Substitutions in a minibinder against RsmD

The target is the 16S rRNA (guanine(966)-N(2))-methyltransferase RsmD from Bacillota.

Target sequence: MRIIAGEAKGHKLKCLKGLTTRPTLDRVREAIFNVLGAKTIDAVVLDLFAGTGALGIEALSRGSKFCLFNDINNKACSIIKENLMHCRLAEKARVFNMNAGSLLGMLEEEPAFSLDIIFLDPPYDKGLYEPVLSKLGISTLLKTNTAVVVESDRNTPLEKSYGKLELVKKSSYGDTLVWYYQPN

Starting binder sequence: MLSGLSEEEFIDFMADLLAAYFELKEEAERRGGGGRELREEARLAADRFNKLMDNMSDRAFIRVFRRFIRRR

Predicted starting complex, target first:
Amino acid sequence: MRIIAGEAKGHKLKCLKGLTTRPTLDRVREAIFNVLGAKTIDAVVLDLFAGTGALGIEALSRGSKFCLFNDINNKACSIIKENLMHCRLAEKARVFNMNAGSLLGMLEEEPAFSLDIIFLDPPYDKGLYEPVLSKLGISTLLKTNTAVVVESDRNTPLEKSYGKLELVKKSSYGDTLVWYYQPN
Amino acid sequence: MLSGLSEEEFIDFMADLLAAYFELKEEAERRGGGGRELREEARLAADRFNKLMDNMSDRAFIRVFRRFIRRR
């Protein structure tokens, strides 16, 4: 797996062996950033279930301003930090090691701010999509043009809406679905 | 961390340091090949910020970050 475009193009990302990471395929990641387009420029990004950090690091490489990375697995957090250092992007990032809901609660504390792009790629079989999307759907972290990008397998039924979030695009790449939401 | 600064003053200092990094980097990019010294300055500023950030709690970082993104 490697960074596709931008400042860190061609850098290979370190991955964890085992169940704690599910890397986005390079072709799926390319497709996501083709859809996001200019929205990545100067973006404040949250990679909430970051794994190797591939999504957030690609955003930074393509000109995003800052990325907040989170993973509950401390070994994944170490890998994200190594990948950021290798790509020379560490100064544009902060890596958190906590429960996703806990991080969202902390970010929502006053004074409020908002995010431009939020990536959601949780583990498929742990029932995390609905609680997190429901929480985001009423979150102060959303602004008018925030993009929430969700990656899932083919068997994960997501709703057309979660609070303010409305589904605006759904794409299929083999066994992977990508869902694009934005606030209404 | 810095002797003599209140918590609010430290938050402002860190946000200013991060803003300075981005300003140096943007100016270096505008100069292209002539921006070599600015790129080095930006790298040194980034190293200083990263070192201080590594010793910062998650809550303190979020306060710095909020201050930084509100600056324009």

All structures and binding outcomes here come from computed models of the interface, and none is measured.

Would Ile69Lys disrupt binding to the target? Yes, predicted binding is weaker. In the starting design, which is the current lead, Ile69 sits in the binder's third helix and rests against the target's Phe113. Lysine leans on the target's Val44 instead, and the binder's Phe61 and Phe65 both lose touch with the target's Leu68. A charged side chain probably suits this greasy patch less well than isoleucine, which stays.

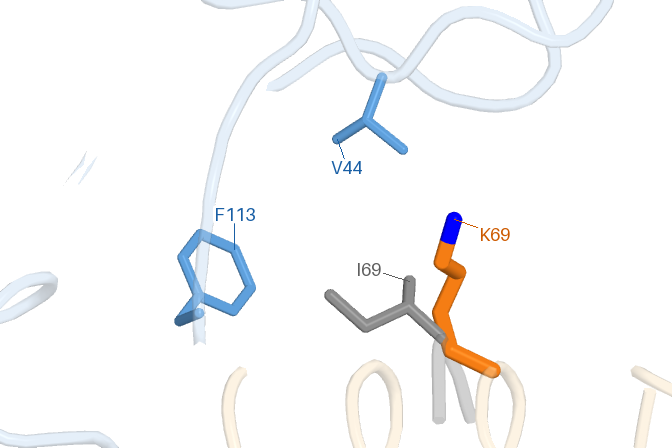
Ile69Lys with the target's Val44 and Phe113, showing the old side chain in gray, the new one in orange and target residues in blue. Throughout, dashed lines are the polar contacts of just the one model drawn; only those that persist from model to model count as bonds in the text.

Is the Phe61Lys design predicted to bind less well than the current lead? Yes, far weaker binding is predicted. Phe61, also in the third helix, lies against the target's Phe66, Leu68, Arg94 and Phe96, all on strands. With lysine, the model finds no reliable placement for the binder. The likely cause is that a broad nonpolar ring gives way to a positive charge, among hydrophobic residues and beside an arginine.

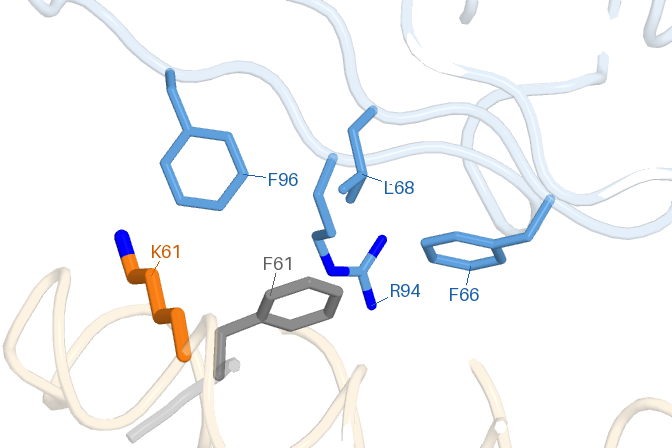
Phe61Lys with the target's Phe66, Leu68, Arg94 and Phe96.

Is there any binding benefit from Ser57Gln? None, it is predicted to be a large liability. Ser57, in the loop before the binder's third helix, only grazes the target's Arg94, and glutamine does the same, so the contacts do not explain the drop. Serine often caps the start of a helix, and losing such a cap is one possible cause.

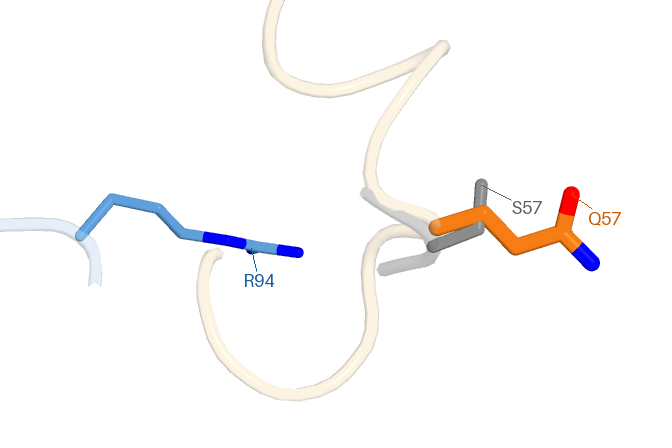
Ser57Gln with the target's Arg94.

Does Lys25Met reduce the binder's affinity for the target? No, predicted affinity stays about the same. Lys25, in the first helix, forms a salt bridge with the target's Glu7 but also sits near the like charge of the target's Lys92. Methionine makes no lasting contact, so an attraction and a repulsion disappear together and may roughly cancel. The current lead keeps its lysine.

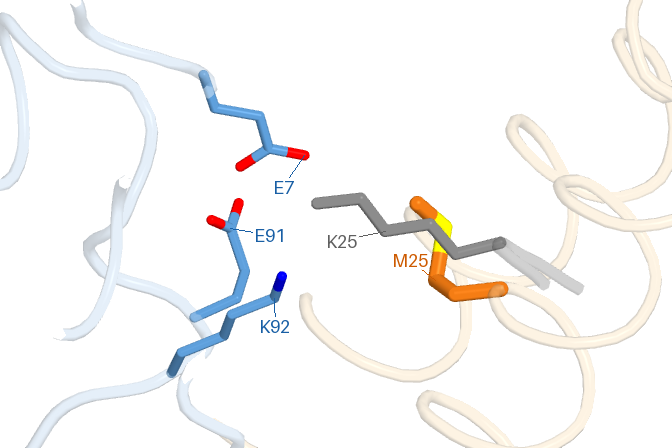
Lys25Met with the target's Glu7, Glu91 and Lys92.

Is Arg66Gly worth making? Probably not, as binding is predicted to fall. From the third helix, the binder's Arg66 hydrogen bonds to the backbone of the target's Met106, Leu107, Glu109 and Pro111, and lies against Pro111 and Phe113. Arginine's several donors suit such a place, where a target helix ends and leaves carbonyl groups free. Glycine merely brushes the target's Glu110, Ala112 and Phe113, and the missing hydrogen bonds plausibly account for the loss.

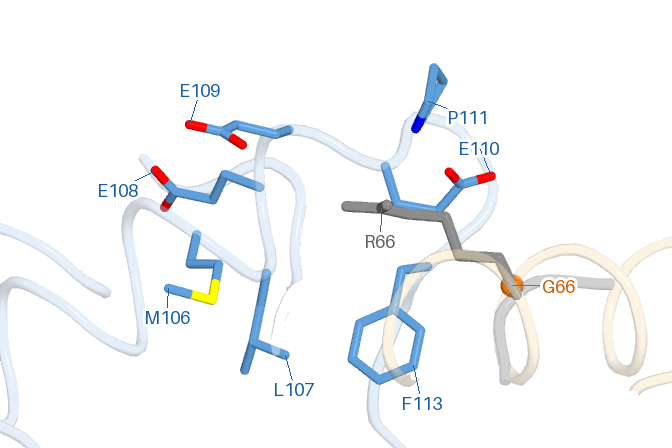
Arg66Gly with the target's stretch from Met106 to Pro111, along with Phe113.

Would Tyr21Lys disrupt binding? Yes, weaker binding is predicted. Tyr21, in the first helix, both leans on and hydrogen bonds to the target's loop residue Glu91. Lysine still lies against Glu91 but bonds to its backbone, and the binder's Lys25 gains a salt bridge to that glutamate. The added charge pairing apparently cannot replace the fit of a rigid aromatic ring.

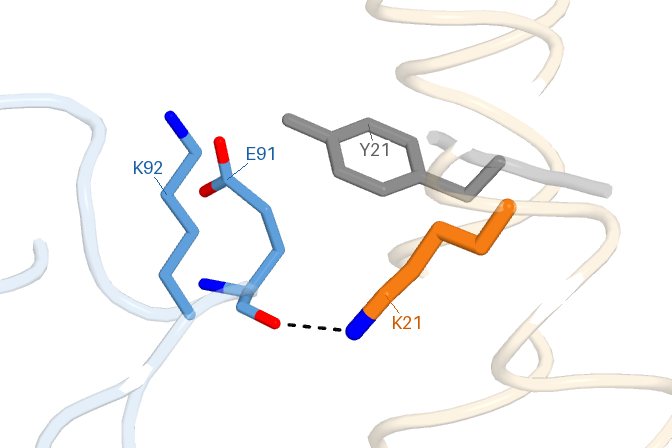
Tyr21Lys with the target's Glu91 and Lys92.

Should the Leu18Asp design be expected to bind less well than the current lead? Yes, weaker binding is expected. Leu18, in the first helix, nestles against the target's Phe66, whereas aspartate finds no stable partner. The binder shifts, gaining salt bridges from its Arg63 and Arg66 to the target's Glu110 but losing the hold of its Tyr21 on the target's Glu91. A short, charged group seems a poor neighbor for the target's aromatic ring.

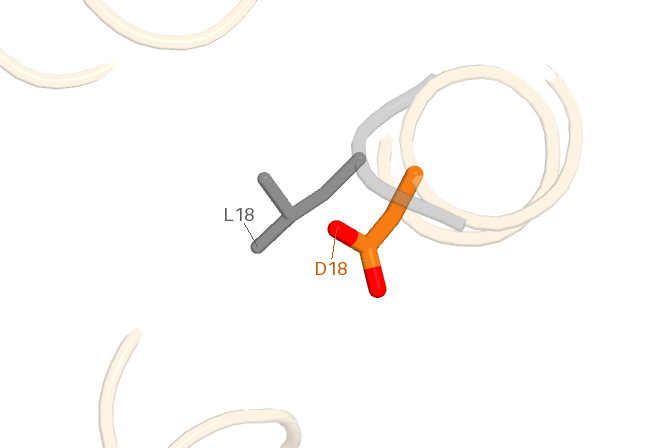
Leu18Asp, with the old binder laid onto the new pose and no target residue near enough to draw.

Does binding gain anything from Phe22Thr? No, the substitution is a predicted liability. The binder's Phe22, in the first helix, lies against the target's Lys65 and Lys92, whose long carbon stems can offer a ring some nonpolar surface. Threonine is probably too short to reach them and keeps no consistent target contact. A few contacts form elsewhere while others break.

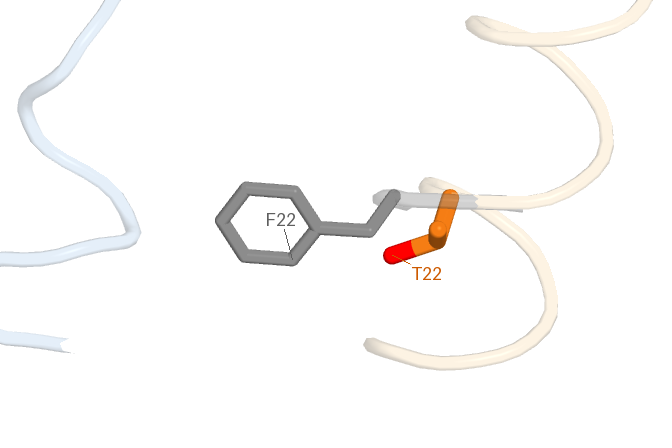
Phe22Thr, with the old binder laid onto the new pose and no target residue near enough to draw.

Does Phe22Pro reduce affinity? Yes, it sharply reduces predicted affinity. Like threonine, proline gives up both lysine contacts. The binder also loses the hydrogen bond from its Tyr21 to the target's Glu91, and its Lys25 switches from the target's Glu7 to Glu91. Proline lacks the backbone hydrogen needed within a helix, so distortion may add to the cost of losing the ring.

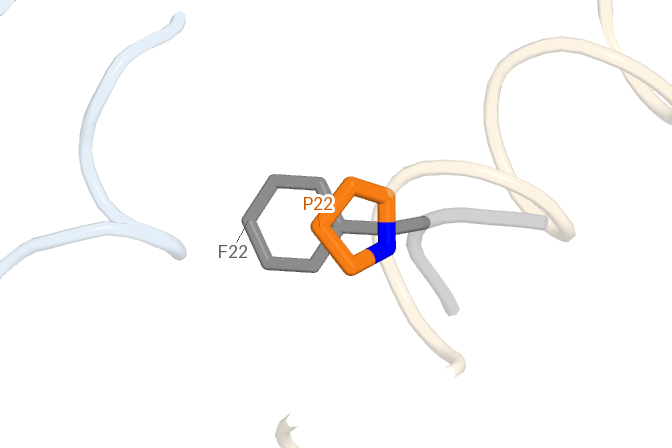
Phe22Pro, with the old binder laid onto the new pose and no target residue near enough to draw.

What about Tyr21Arg, is it worth it? Probably not, since a steep fall in binding is predicted. Arginine behaves much as lysine does here, touching the target's Glu91 and bonding to its backbone, while the binder's Ala46 and Asn50 lose their contacts with that residue. Both results suggest that tyrosine's shape counts for more than a charge opposite to the glutamate's.

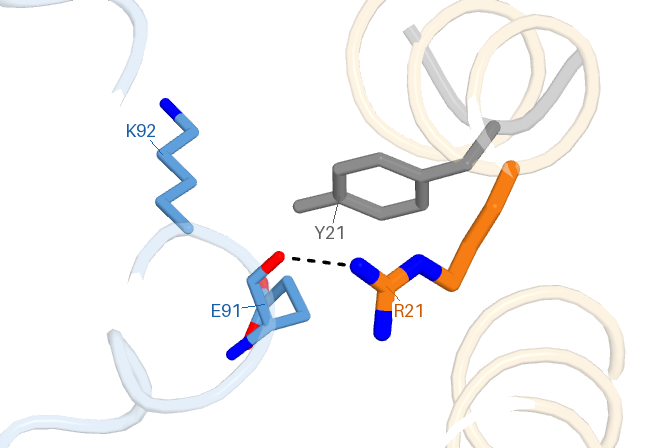
Tyr21Arg with the target's Glu91 and Lys92.

Would Arg59Pro disrupt binding? No, it is predicted to enhance binding. Arg59, near the start of the third helix, touches the target's Met106 and forms a salt bridge with the target's Glu109. Proline has no regular contact with the target, so the contacts do not account for the gain. Proline is well tolerated in the first turn of a helix and may steady this one. This design becomes the current lead.

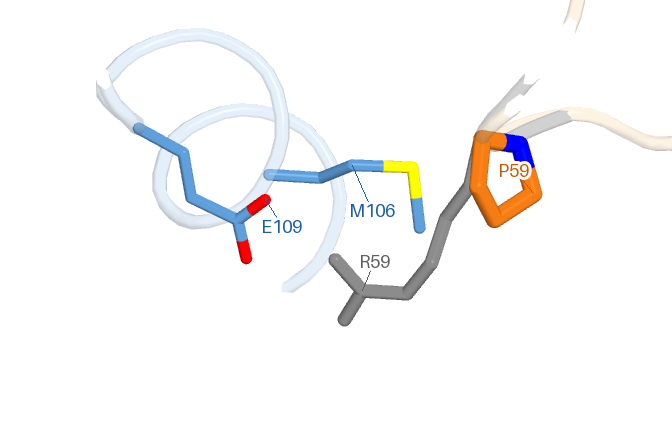
Arg59Pro with the target's Met106 and Glu109.

Is weaker binding expected from the Phe68Glu design than from the current lead? Yes, much weaker binding is predicted. The binder's Phe68, late in the third helix, rests on the target's Lys65. Glutamate could in principle pair with that lysine, yet the design yields no dependable bound structure. Nonpolar contact with the lysine's stem appears more useful than matching its charge.

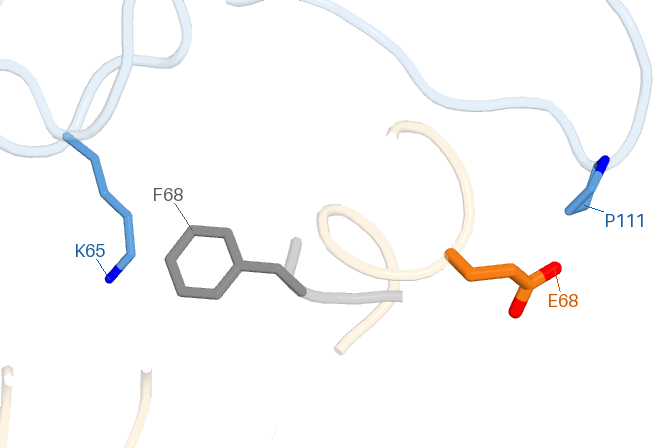
Phe68Glu, laid onto the earlier design's pose, with the target's Lys65 and Pro111.

Is any binding benefit to be had from Ile62Val? None, it carries a heavy predicted penalty. Ile62, in the third helix, fits against the target's Phe96, Met106 and Leu107. Valine touches the same three, although farther away the binder's Tyr21 loses the target's Lys92 and its Phe22 loses the target's Lys65. Being one carbon smaller, valine may fill the site less snugly, but the contacts alone hardly explain so large an effect.

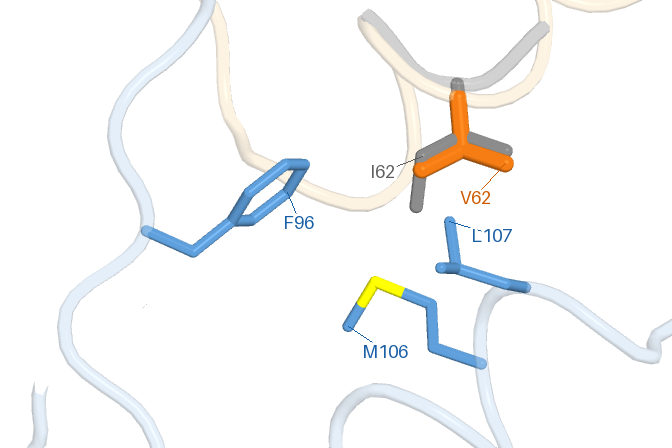
Ile62Val with the target's Phe96, Met106 and Leu107.

Does Met53Lys lower the binder's affinity? No, it raises predicted affinity. Met53, in the second helix, lies against the target's Arg94 and makes a backbone hydrogen bond to it. Lysine keeps both interactions and adds hydrogen bonds to the backbone of the target's Ala90 and Ala93, which methionine's side chain cannot donate. These seem to outweigh the contacts that the binder's Phe61 loses with the target's Leu68 and Phe96. The substitution joins Arg59Pro in the current lead.

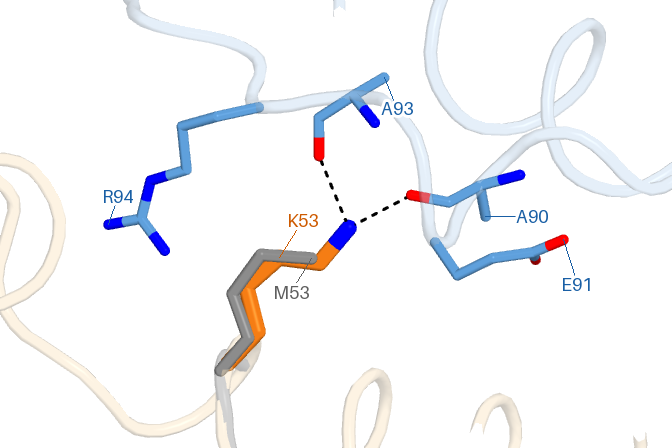
Met53Lys with the target's Ala90, Glu91, Ala93 and Arg94.

Is Arg66Glu worthwhile for the binder? Probably not, because binding is predicted to drop greatly. In the current lead, the binder's Arg66 still bonds to the backbone of the target's Met106, Leu107, Glu109 and Pro111, and with glutamate no convincing complex emerges. Like glycine, glutamate cannot supply those bonds, and its negative charge would also face carbonyl oxygens and the target's Glu109 and Glu110. That may be why it fares worse than glycine.

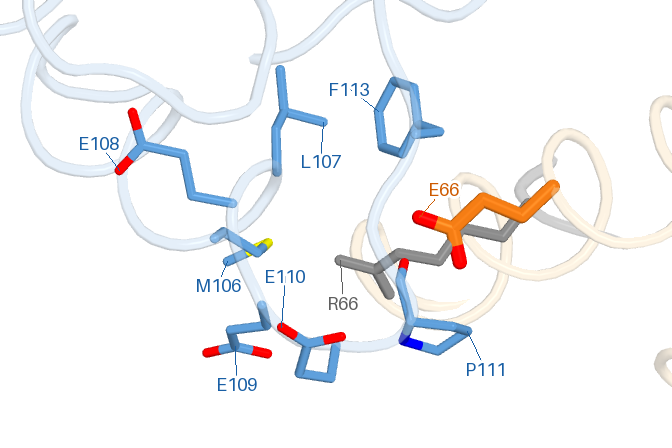
Arg66Glu, laid onto the earlier design's pose, with the target's stretch from Met106 to Pro111, along with Phe113.

Which design is best overall? It is the one carrying Met53Lys and Arg59Pro, which has a confidently modelled interface and is predicted to bind far better than the start.

Final binder sequence: MLSGLSEEEFIDFMADLLAAYFELKEEAERRGGGGRELREEARLAADRFNKLKDNMSDPAFIRVFRRFIRRR

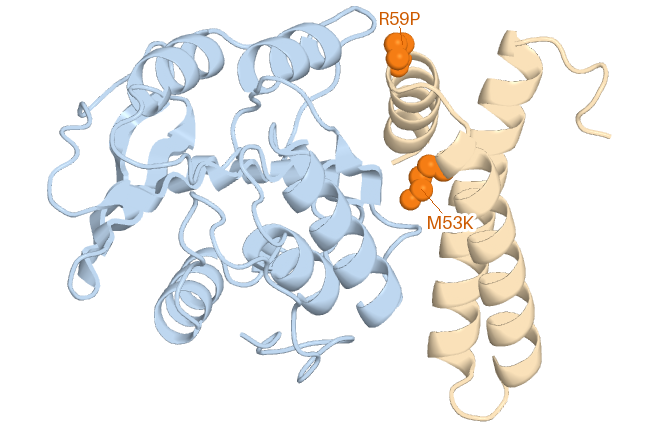
The final complex, with the target in pale blue, the binder in pale orange and the side chains that differ from the start as orange spheres.

What does this target want from a binder? The predictions favor nonpolar cover for the target's Val44, Phe66, Leu68, Phe96, Met106, Leu107 and Phe113, supplied by the binder's Leu18, Phe61, Ile62, Ile69 and the untested Phe65. They favor aromatic rings at binder positions 21, 22 and 68, against the target's Glu91, Lys92 and Lys65. They also favor long, positive hydrogen bond donors that reach the target's backbone, namely the binder's Lys53 and Arg66, along with serine at 57 and proline at 59 around the start of the third helix.

The side-chain salt bridges from binder positions 25 and 59 look dispensable in these models. The predictions argue against putting charges in place of the binder's Leu18, Tyr21, Phe61, Phe68 or Ile69, even opposite a complementary charge, and against shrinking its Phe22 or Ile62, placing proline within the first helix, or giving up the donors of Arg66.